# Designing an antibody Fv against PaREP2b

Target, PaREP2b from Thermoproteaceae: MRPPVKAVWTSRRKTPDGYYVVVLGLYAKEALGVEAKPAGRFYIYKTKSWQEVLRLINKARELGLDVRT

Starting Fv: VH: DVQLQESGPGLVKPSQSLSLTCSVTGYSSTKAYWWSWIRQFPGNKLEWMGYINSLGKTSFNPSLKSRFSITRDTSKNQFFLKLNSVTTEDTATYYCTRLDFSRKLREFWGQGTSVTVSS VL: DIQLTQTTSSLSASLGDRVTISCRASQDINDVVNWYQQKPDGTVKLLIYYYNKLQSGVPSRFTASGSGRDYSLAISNLEQEDIATYFCQQFYSNVRTFGGGTKLEIK

In silico complex, binder last:
Amino acid sequence: MRPPVKAVWTSRRKTPDGYYVVVLGLYAKEALGVEAKPAGRFYIYKTKSWQEVLRLINKARELGLDVRT
Amino acid sequence: DVQLQESGPGLVKPSQSLSLTCSVTGYSSTKAYWWSWIRQFPGNKLEWMGYINSLGKTSFNPSLKSRFSITRDTSKNQFFLKLNSVTTEDTATYYCTRLDFSRKLREFWGQGTSVTVSS
Amino acid sequence: DIQLTQTTSSLSASLGDRVTISCRASQDINDVVNWYQQKPDGTVKLLIYYYNKLQSGVPSRFTASGSGRDYSLAISNLEQEDIATYFCQQFYSNVRTFGGGTKLEIK
């Protein structure tokens, strides 16, 4: 199954080592201009900064991407 | 739709810097886009050089290391390539492009400008 | 970097034929591939983006397929305007790379 290309999926939960995770479809990764690690057909962006996640969410909504939290 | 036109010197001496301008005309309301440079070497090999996007983020081909930069002048609808310390291996046709992240992707290419690096 | 190989550098066919242009990646690229057309005058356009999506104005006789490392562009009912060089491009990694191109001639 191909992932949604406009997906921007995240939550307020951290990984055990303290990272927020943003899961990106191909279009979303490119439109936002983030350097995310490919994982199969998704792209993974990790950050310890909730402010960075909020910045991405706000930009994603501005661009009409598929944000799910 | 947009149109792109490359301009700059056709001949540059080794060790100098190459500077090219991409002039953009026409209109697009798309909020997310990239402005990019791509070059084509003798023998047809294409190389993606990098982009600057609508958010001001850049991404460059590591093969160019720190020699390459892109800047933009939004008041003049132009963006620029600078490539430092050129050698004859930088001889190529240089294309500027724009990629619009609209409902359907649209990519616009300039006509290309030939640059020779020679003594 | 992920390398793309187009082993056929030149291809000759007749009007009305169907041809297939191959592109092999040095690793799995998970369908993250574009196809470009470069006309003899140097004009370049995107034909197919994001694996198999046709760019506006591109006829449906252009199709793309493949998976993993092996990808193909097929052109049916060849027309004179199809004389061009065709390039695959991967962008699964953050560095975009192109195949070496396949020149199509109509005899």

H: and L: mark the antibody's heavy and light chains, each numbered sequentially; unprefixed residues belong to the target. The site centres on helical Leu26, Tyr27, Lys29 and Glu30, flanked by the N-terminus, the Pro38–Tyr43 stretch and a helix carrying Lys59 and Leu63. Every structure and binding verdict here comes from computation, not measurement. Each design is built from and compared with the working design, the best so far.

## 1. Around Glu30

Problem: Would we regret ordering H:p.Trp34Tyr/H:p.Leu55Tyr/L:p.Tyr51Thr/L:p.Arg96Met?

Solution: Probably; predicted binding is far worse. Glu30 loses both its salt bridge with L:Arg96 and its backbone hydrogen bond with H:Trp34. H:Tyr55 still rests on Lys59, while L:Thr51 loses a faint Arg2 contact. Depriving Glu30 of partners plausibly hurts, though no mutation is isolated.

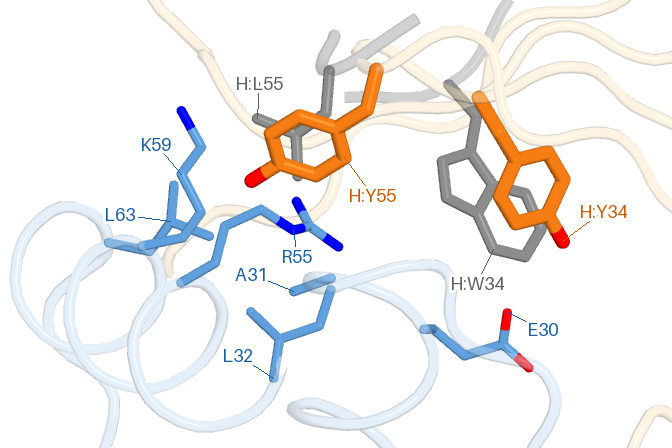
H:p.Leu55Tyr and H:p.Trp34Tyr near Glu30 and Lys59, with old side chains gray, new ones orange and target residues blue. In every panel, a dashed line is a polar contact in that particular model; a bond that most other predictions lack is treated as absent in the text.

## 2. A CDR-L1 aspartate

Problem: Which way does binding move with L:p.Asp31Tyr?

Solution: Downward, in the prediction. The aspartate forms a salt bridge with Arg2, whereas the neutral tyrosine finds no lasting contact. Charge appears more useful here than bulk.

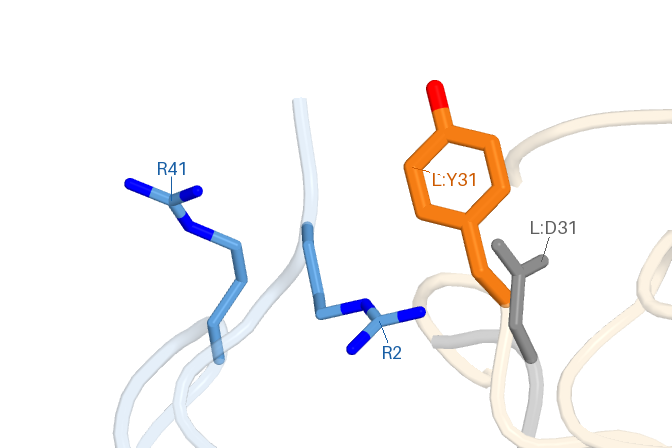
L:p.Asp31Tyr with Arg2 and Arg41.

## 3. Charges and rings

Problem: Would switching to H:p.Trp34Glu/H:p.Lys57Val/L:p.Asp31Gly/L:p.Phe91Val improve our hit?

Solution: No, it is a predicted setback. H:Val57 removes a positive charge near Arg55, but H:Glu34 brings a negative one beside Glu30. L:Gly31 gives up the Arg2 salt bridge, and L:Val91 only grazes Leu26. Several of these changes could contribute.

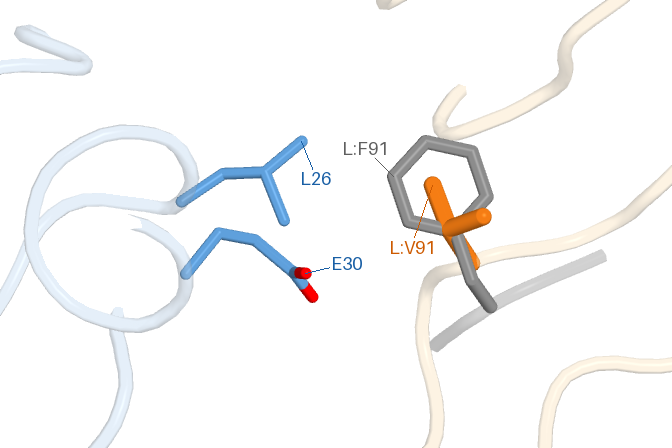
L:p.Phe91Val with Leu26 and Glu30.

## 4. Across several loops

Problem: Would ordering H:p.Ala32Tyr/H:p.Ser59Ala/L:p.Asp31Tyr/L:p.Asn94Leu be a mistake?

Solution: Probably; computed binding is far worse. The original residues meet Leu63, Glu35 (faintly), Arg2 and Lys29, respectively. The mutant cannot be placed reliably on the target, so its contacts offer no explanation.

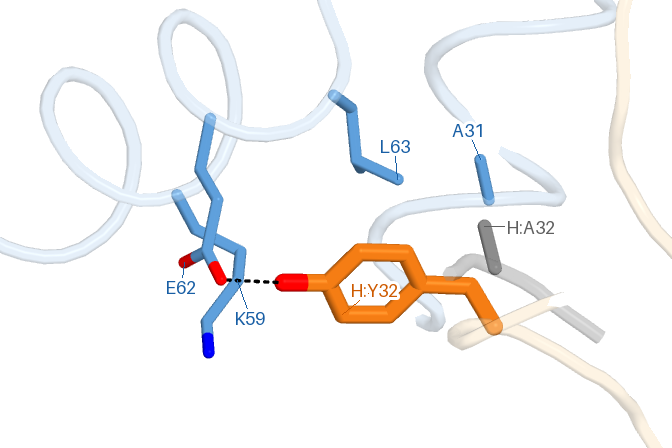
H:p.Ala32Tyr with Lys59, Glu62 and Leu63.

## 5. A CDR-L3 tyrosine

Problem: Where does L:p.Tyr92Ala take binding?

Solution: Down, as modelled. Tyrosine lies against Pro38 and hydrogen-bonds to Gly40's backbone, while its own backbone bonds to Tyr43. Alanine merely brushes Tyr43, and losing that combination likely explains the drop.

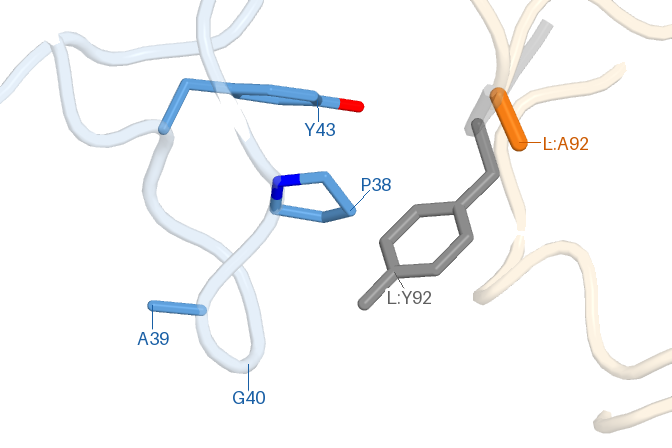
L:p.Tyr92Ala with Pro38, Gly40 and Tyr43.

## 6. A CDR-H2 leucine

Problem: Is H:p.Leu55Gln an upgrade on the working design?

Solution: No, it is predicted to be a lateral change. Both side chains lean on Lys59, suggesting that this contact tolerates a polar residue.

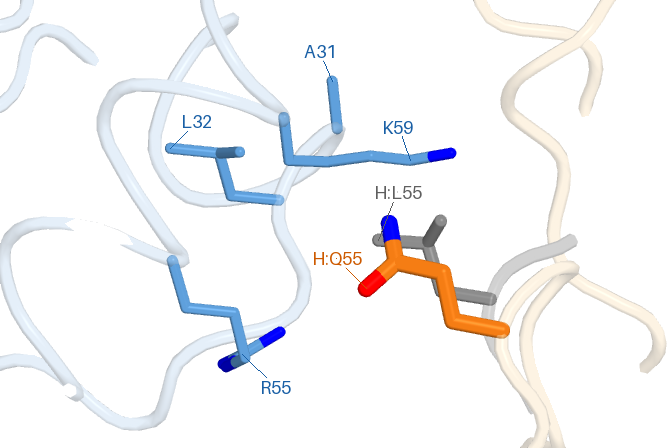
H:p.Leu55Gln with Leu32, Arg55 and Lys59.

## 7. A CDR-L3 asparagine

Problem: Would we be sorry to order L:p.Asn94Gln?

Solution: Probably; expected binding worsens. Glutamine keeps the amide but adds a carbon, and the hydrogen bond to Lys29 disappears, so reach seems to matter. The heavy chain gains contacts with Ala31 and Leu63 but loses hydrogen bonds to Tyr27 and Glu30.

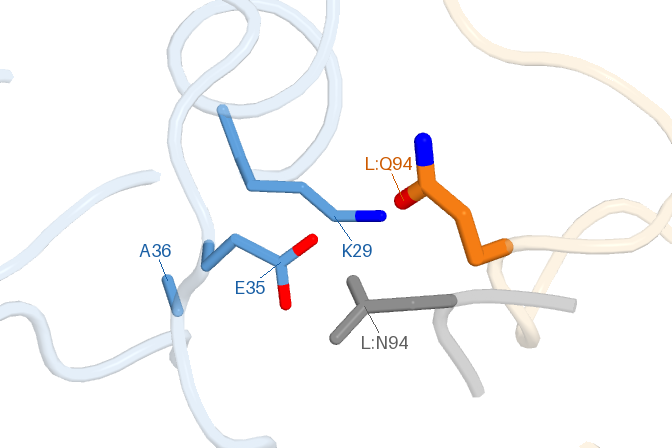
L:p.Asn94Gln with Lys29 and Glu35.

## 8. A CDR-H2 serine

Problem: Which direction does H:p.Ser59Thr push binding?

Solution: Downward, by prediction. Serine and threonine both just skim Glu35, and H:Lys57 no longer sits close to the like-charged Arg55. These contacts do not explain the decline.

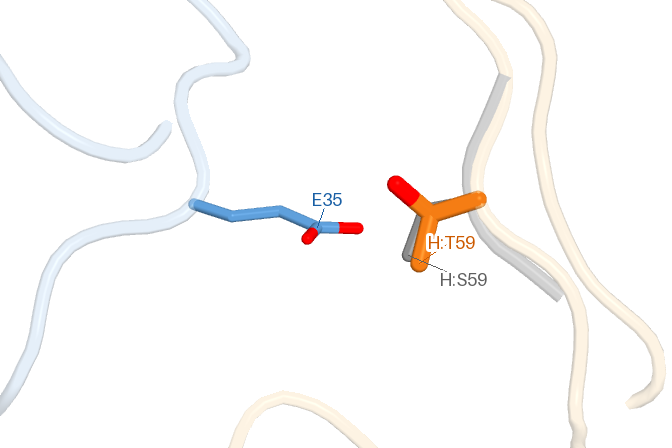
H:p.Ser59Thr with Glu35.

## 9. Aromatics in and out

Problem: Would H:p.Tyr51Asn/H:p.Lys57Phe/L:p.Tyr51Trp/L:p.Tyr92Lys give us a better hit?

Solution: No, the model shows a setback. H:Phe57 gains contact with Leu32 and Gly33, but H:Asn51 only grazes Glu30 and L:Trp51 holds nothing. L:Lys92 keeps the Tyr43 bond while losing Pro38 and Gly40. The binder also shifts position, further obscuring the cause.

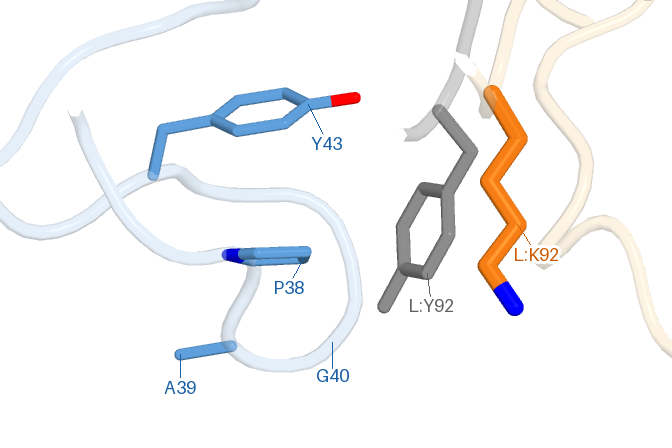
L:p.Tyr92Lys with Pro38, Gly40 and Tyr43.

## 10. A CDR-L1 asparagine

Problem: Is L:p.Asn30Tyr an order we would regret?

Solution: No, it improves predicted binding. Asparagine hardly reaches Gly40 and Arg41; tyrosine settles against both, and L:Tyr92 now also presses on Gly40. A flat ring probably suits the exposed glycine backbone and long arginine side chain. This becomes the working design.

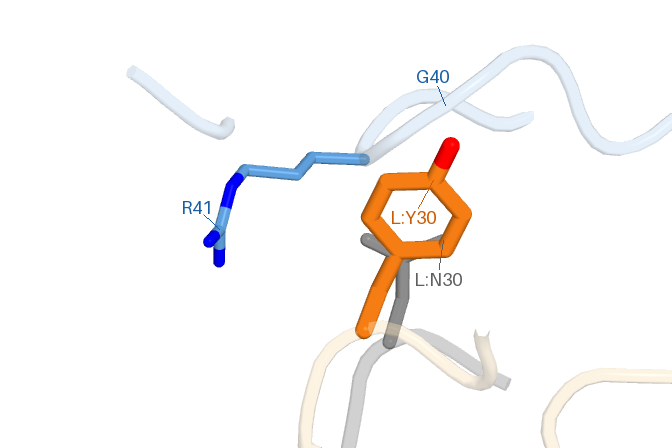
L:p.Asn30Tyr with Gly40 and Arg41.

## 11. A CDR-L1 valine

Problem: How does binding respond to L:p.Val32Tyr?

Solution: It is predicted to fall. Tyrosine keeps valine's Leu26 contact, adds Pro3 and Arg41, and hydrogen-bonds to Arg41's backbone. The extra contacts leave the loss unexplained.

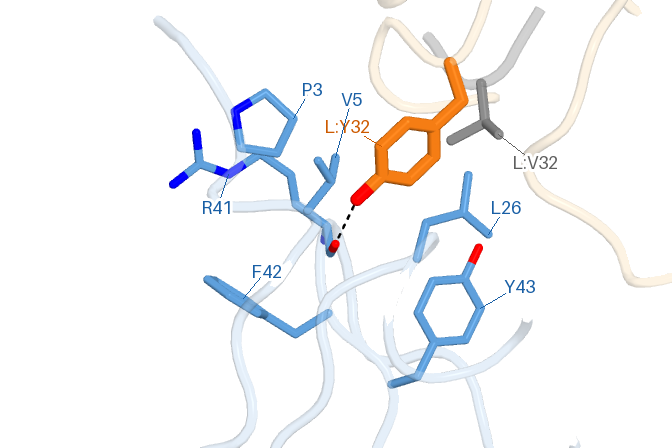
L:p.Val32Tyr with Pro3, Leu26 and Arg41.

## 12. Nonpolar side chains

Problem: Should H:p.Ala32Gly/H:p.Trp34Leu/H:p.Leu105Ile/L:p.Phe91Ala replace the working design?

Solution: Yes, it is a computed improvement, and all four mutations carry forward. H:Gly32 bonds backbone to backbone with Leu63, and H:Ile105 reaches Val5 and Lys6 as well as Tyr27. H:Leu34 still touches Glu30, whose backbone now bonds to H:Asn53 instead of the tryptophan. L:Ala91 leaves Glu30, keeps Leu26 and adds a backbone bond to Tyr43. Smaller side chains may permit a closer fit, but the credit cannot be divided.

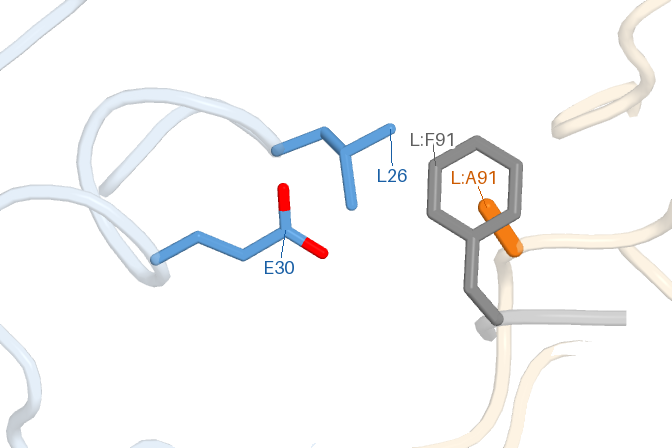
L:p.Phe91Ala with Leu26 and Glu30.

## 13. CDR-H1 and CDR-H3

Problem: Would we regret buying H:p.Gly32Met/H:p.Leu34Lys/H:p.Leu99Ile?

Solution: Probably; modelled binding weakens. H:Lys34 gains a Glu30 salt bridge, but H:Met32 trades the Leu63 bond for contact with Ala31 and Gly33, and H:Ile99 loses Tyr27. The binder shifts, perhaps upsetting the fit more than the new charge pair can repay.

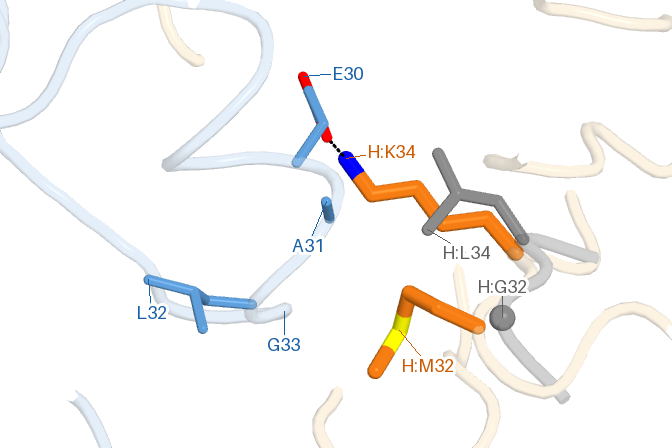
H:p.Gly32Met and H:p.Leu34Lys with Glu30, Ala31 and Gly33, the old binder laid onto the new pose.

## 14. Three loop positions

Problem: Which way does H:p.Lys31Tyr/H:p.Phe101Leu/L:p.Tyr92Val move binding?

Solution: Nowhere much; the prediction stays about flat. H:Tyr31 meets Gly64 instead of Leu63. H:Leu101 loses Ala31 but keeps Tyr27 and a backbone bond to Lys6. L:Val92 loses Pro38 but keeps the Tyr43 bond. New hydrogen bonds from H:Ser102 to Lys6 and L:Tyr50 to Arg41 may compensate.

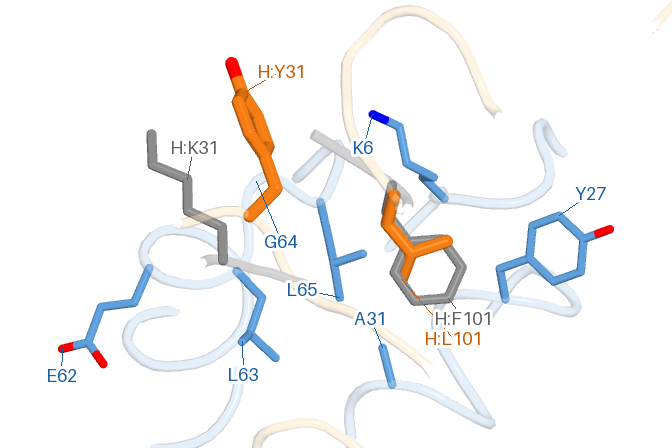
H:p.Phe101Leu and H:p.Lys31Tyr with Tyr27, Ala31, Leu63 and Gly64.

## 15. Revisiting three positions

Problem: Would swapping in H:p.Leu34Lys/H:p.Ile105Leu/L:p.Tyr30His improve our hit?

Solution: No, a setback is expected. H:Lys34 again pairs with Glu30, but H:Leu105 lets go of Val5 and L:His30 of Arg41. Lost packing may outweigh the salt bridge, although lysine itself could be at fault.

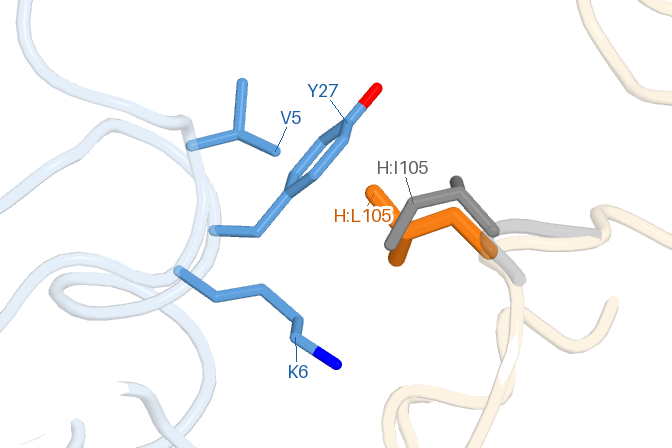
H:p.Ile105Leu with Val5, Lys6 and Tyr27.

## 16. A framework tyrosine

Problem: Would ordering L:p.Tyr49Phe bring regret?

Solution: Not really; predicted binding is essentially unchanged. Either ring rests against Tyr27, so the hydroxyl seems dispensable.

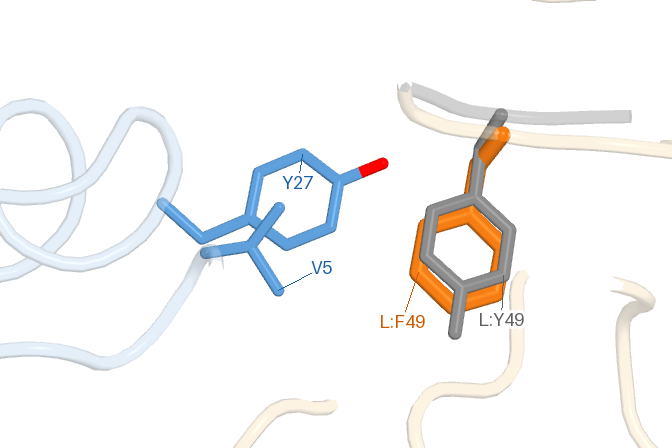
L:p.Tyr49Phe with Val5 and Tyr27.

## 17. CDR-L1 and CDR-L3

Problem: In which direction does L:p.Val32Tyr/L:p.Val33Leu/L:p.Arg96Lys send binding?

Solution: Upward, as computed, making this the working design. Where valine touched Leu26, L:Tyr32 nestles among Leu26, Arg41 and Tyr43, hydrogen-bonding to the first two backbones. L:Lys96 preserves the Glu30 salt bridge, and position L:33 stays off the target. L:Tyr50 gains Pro4 and Arg41, while H:Gly32 loses its Leu63 bond. The same tyrosine lowered predicted binding in design 11, so context seems to matter, perhaps the accompanying mutations or room left by L:Ala91.

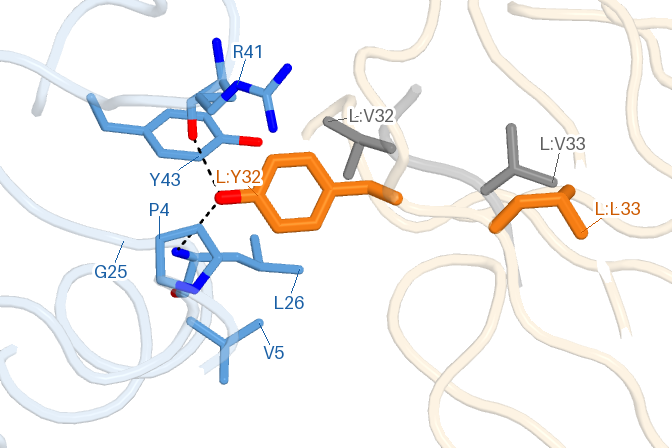
L:p.Val32Tyr and L:p.Val33Leu with Leu26, Arg41 and Tyr43.

## 18. A different ring at L:32

Problem: Would L:p.Tyr32His improve on the working design?

Solution: No, the predicted change is lateral. Histidine still sits against Leu26 and Arg41 but lacks tyrosine's hydrogen bonds and Tyr43 contact. L:Tyr50 loses its Arg41 bond, while H:Gly32 regains Leu63, possibly balancing the losses.

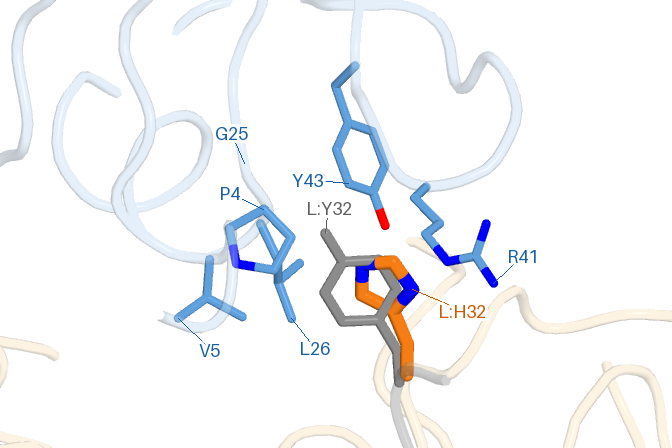
L:p.Tyr32His with Leu26, Arg41 and Tyr43.

## What the target wants

Design 17 is best overall, with a confidently modelled interface and far better predicted binding than the start. It carries H:p.Ala32Gly/H:p.Trp34Leu/H:p.Leu105Ile and L:p.Asn30Tyr/L:p.Val32Tyr/L:p.Val33Leu/L:p.Phe91Ala/L:p.Arg96Lys.

Final sequence: VH: DVQLQESGPGLVKPSQSLSLTCSVTGYSSTKGYLWSWIRQFPGNKLEWMGYINSLGKTSFNPSLKSRFSITRDTSKNQFFLKLNSVTTEDTATYYCTRLDFSRKIREFWGQGTSVTVSS VL: DIQLTQTTSSLSASLGDRVTISCRASQDIYDYLNWYQQKPDGTVKLLIYYYNKLQSGVPSRFTASGSGRDYSLAISNLEQEDIATYFCQQAYSNVKTFGGGTKLEIK

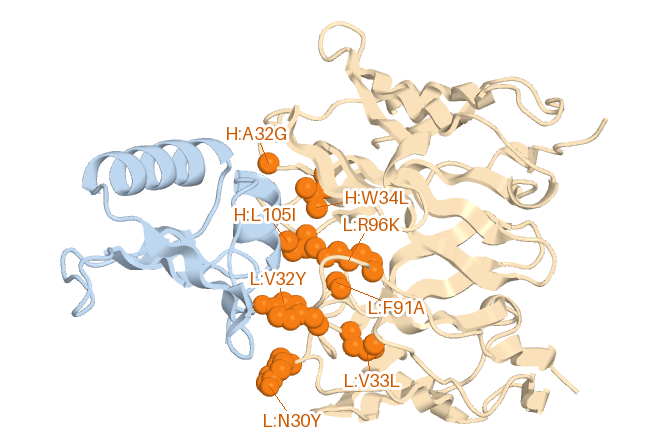
The final complex, with the target pale blue, the binder pale orange and side chains that differ from the start as orange spheres.

The predictions favor tyrosine at L:30 against Gly40 and Arg41, the only gain traced to a single mutation. In the final setting, tyrosine or histidine suits L:32 beside Leu26. Polar contacts call for a positive L:96 facing Glu30, aspartate at L:31 (finally paired with Arg41), and asparagine at L:94 for Lys29. Nonpolar H:99, H:101 and H:105 cover Tyr27. L:Tyr92 spans Pro38, Gly40 and Tyr43, though valine is tolerated there in one combination.

The predictions also favor compact H:Gly32, H:Leu34 and L:Ala91 as a group with H:Ile105, and leave some freedom at H:55 and L:49. They argue against alanine at L:92, threonine at H:59 and, on evidence from combined mutations only, bulk at H:32 or either charge at H:34.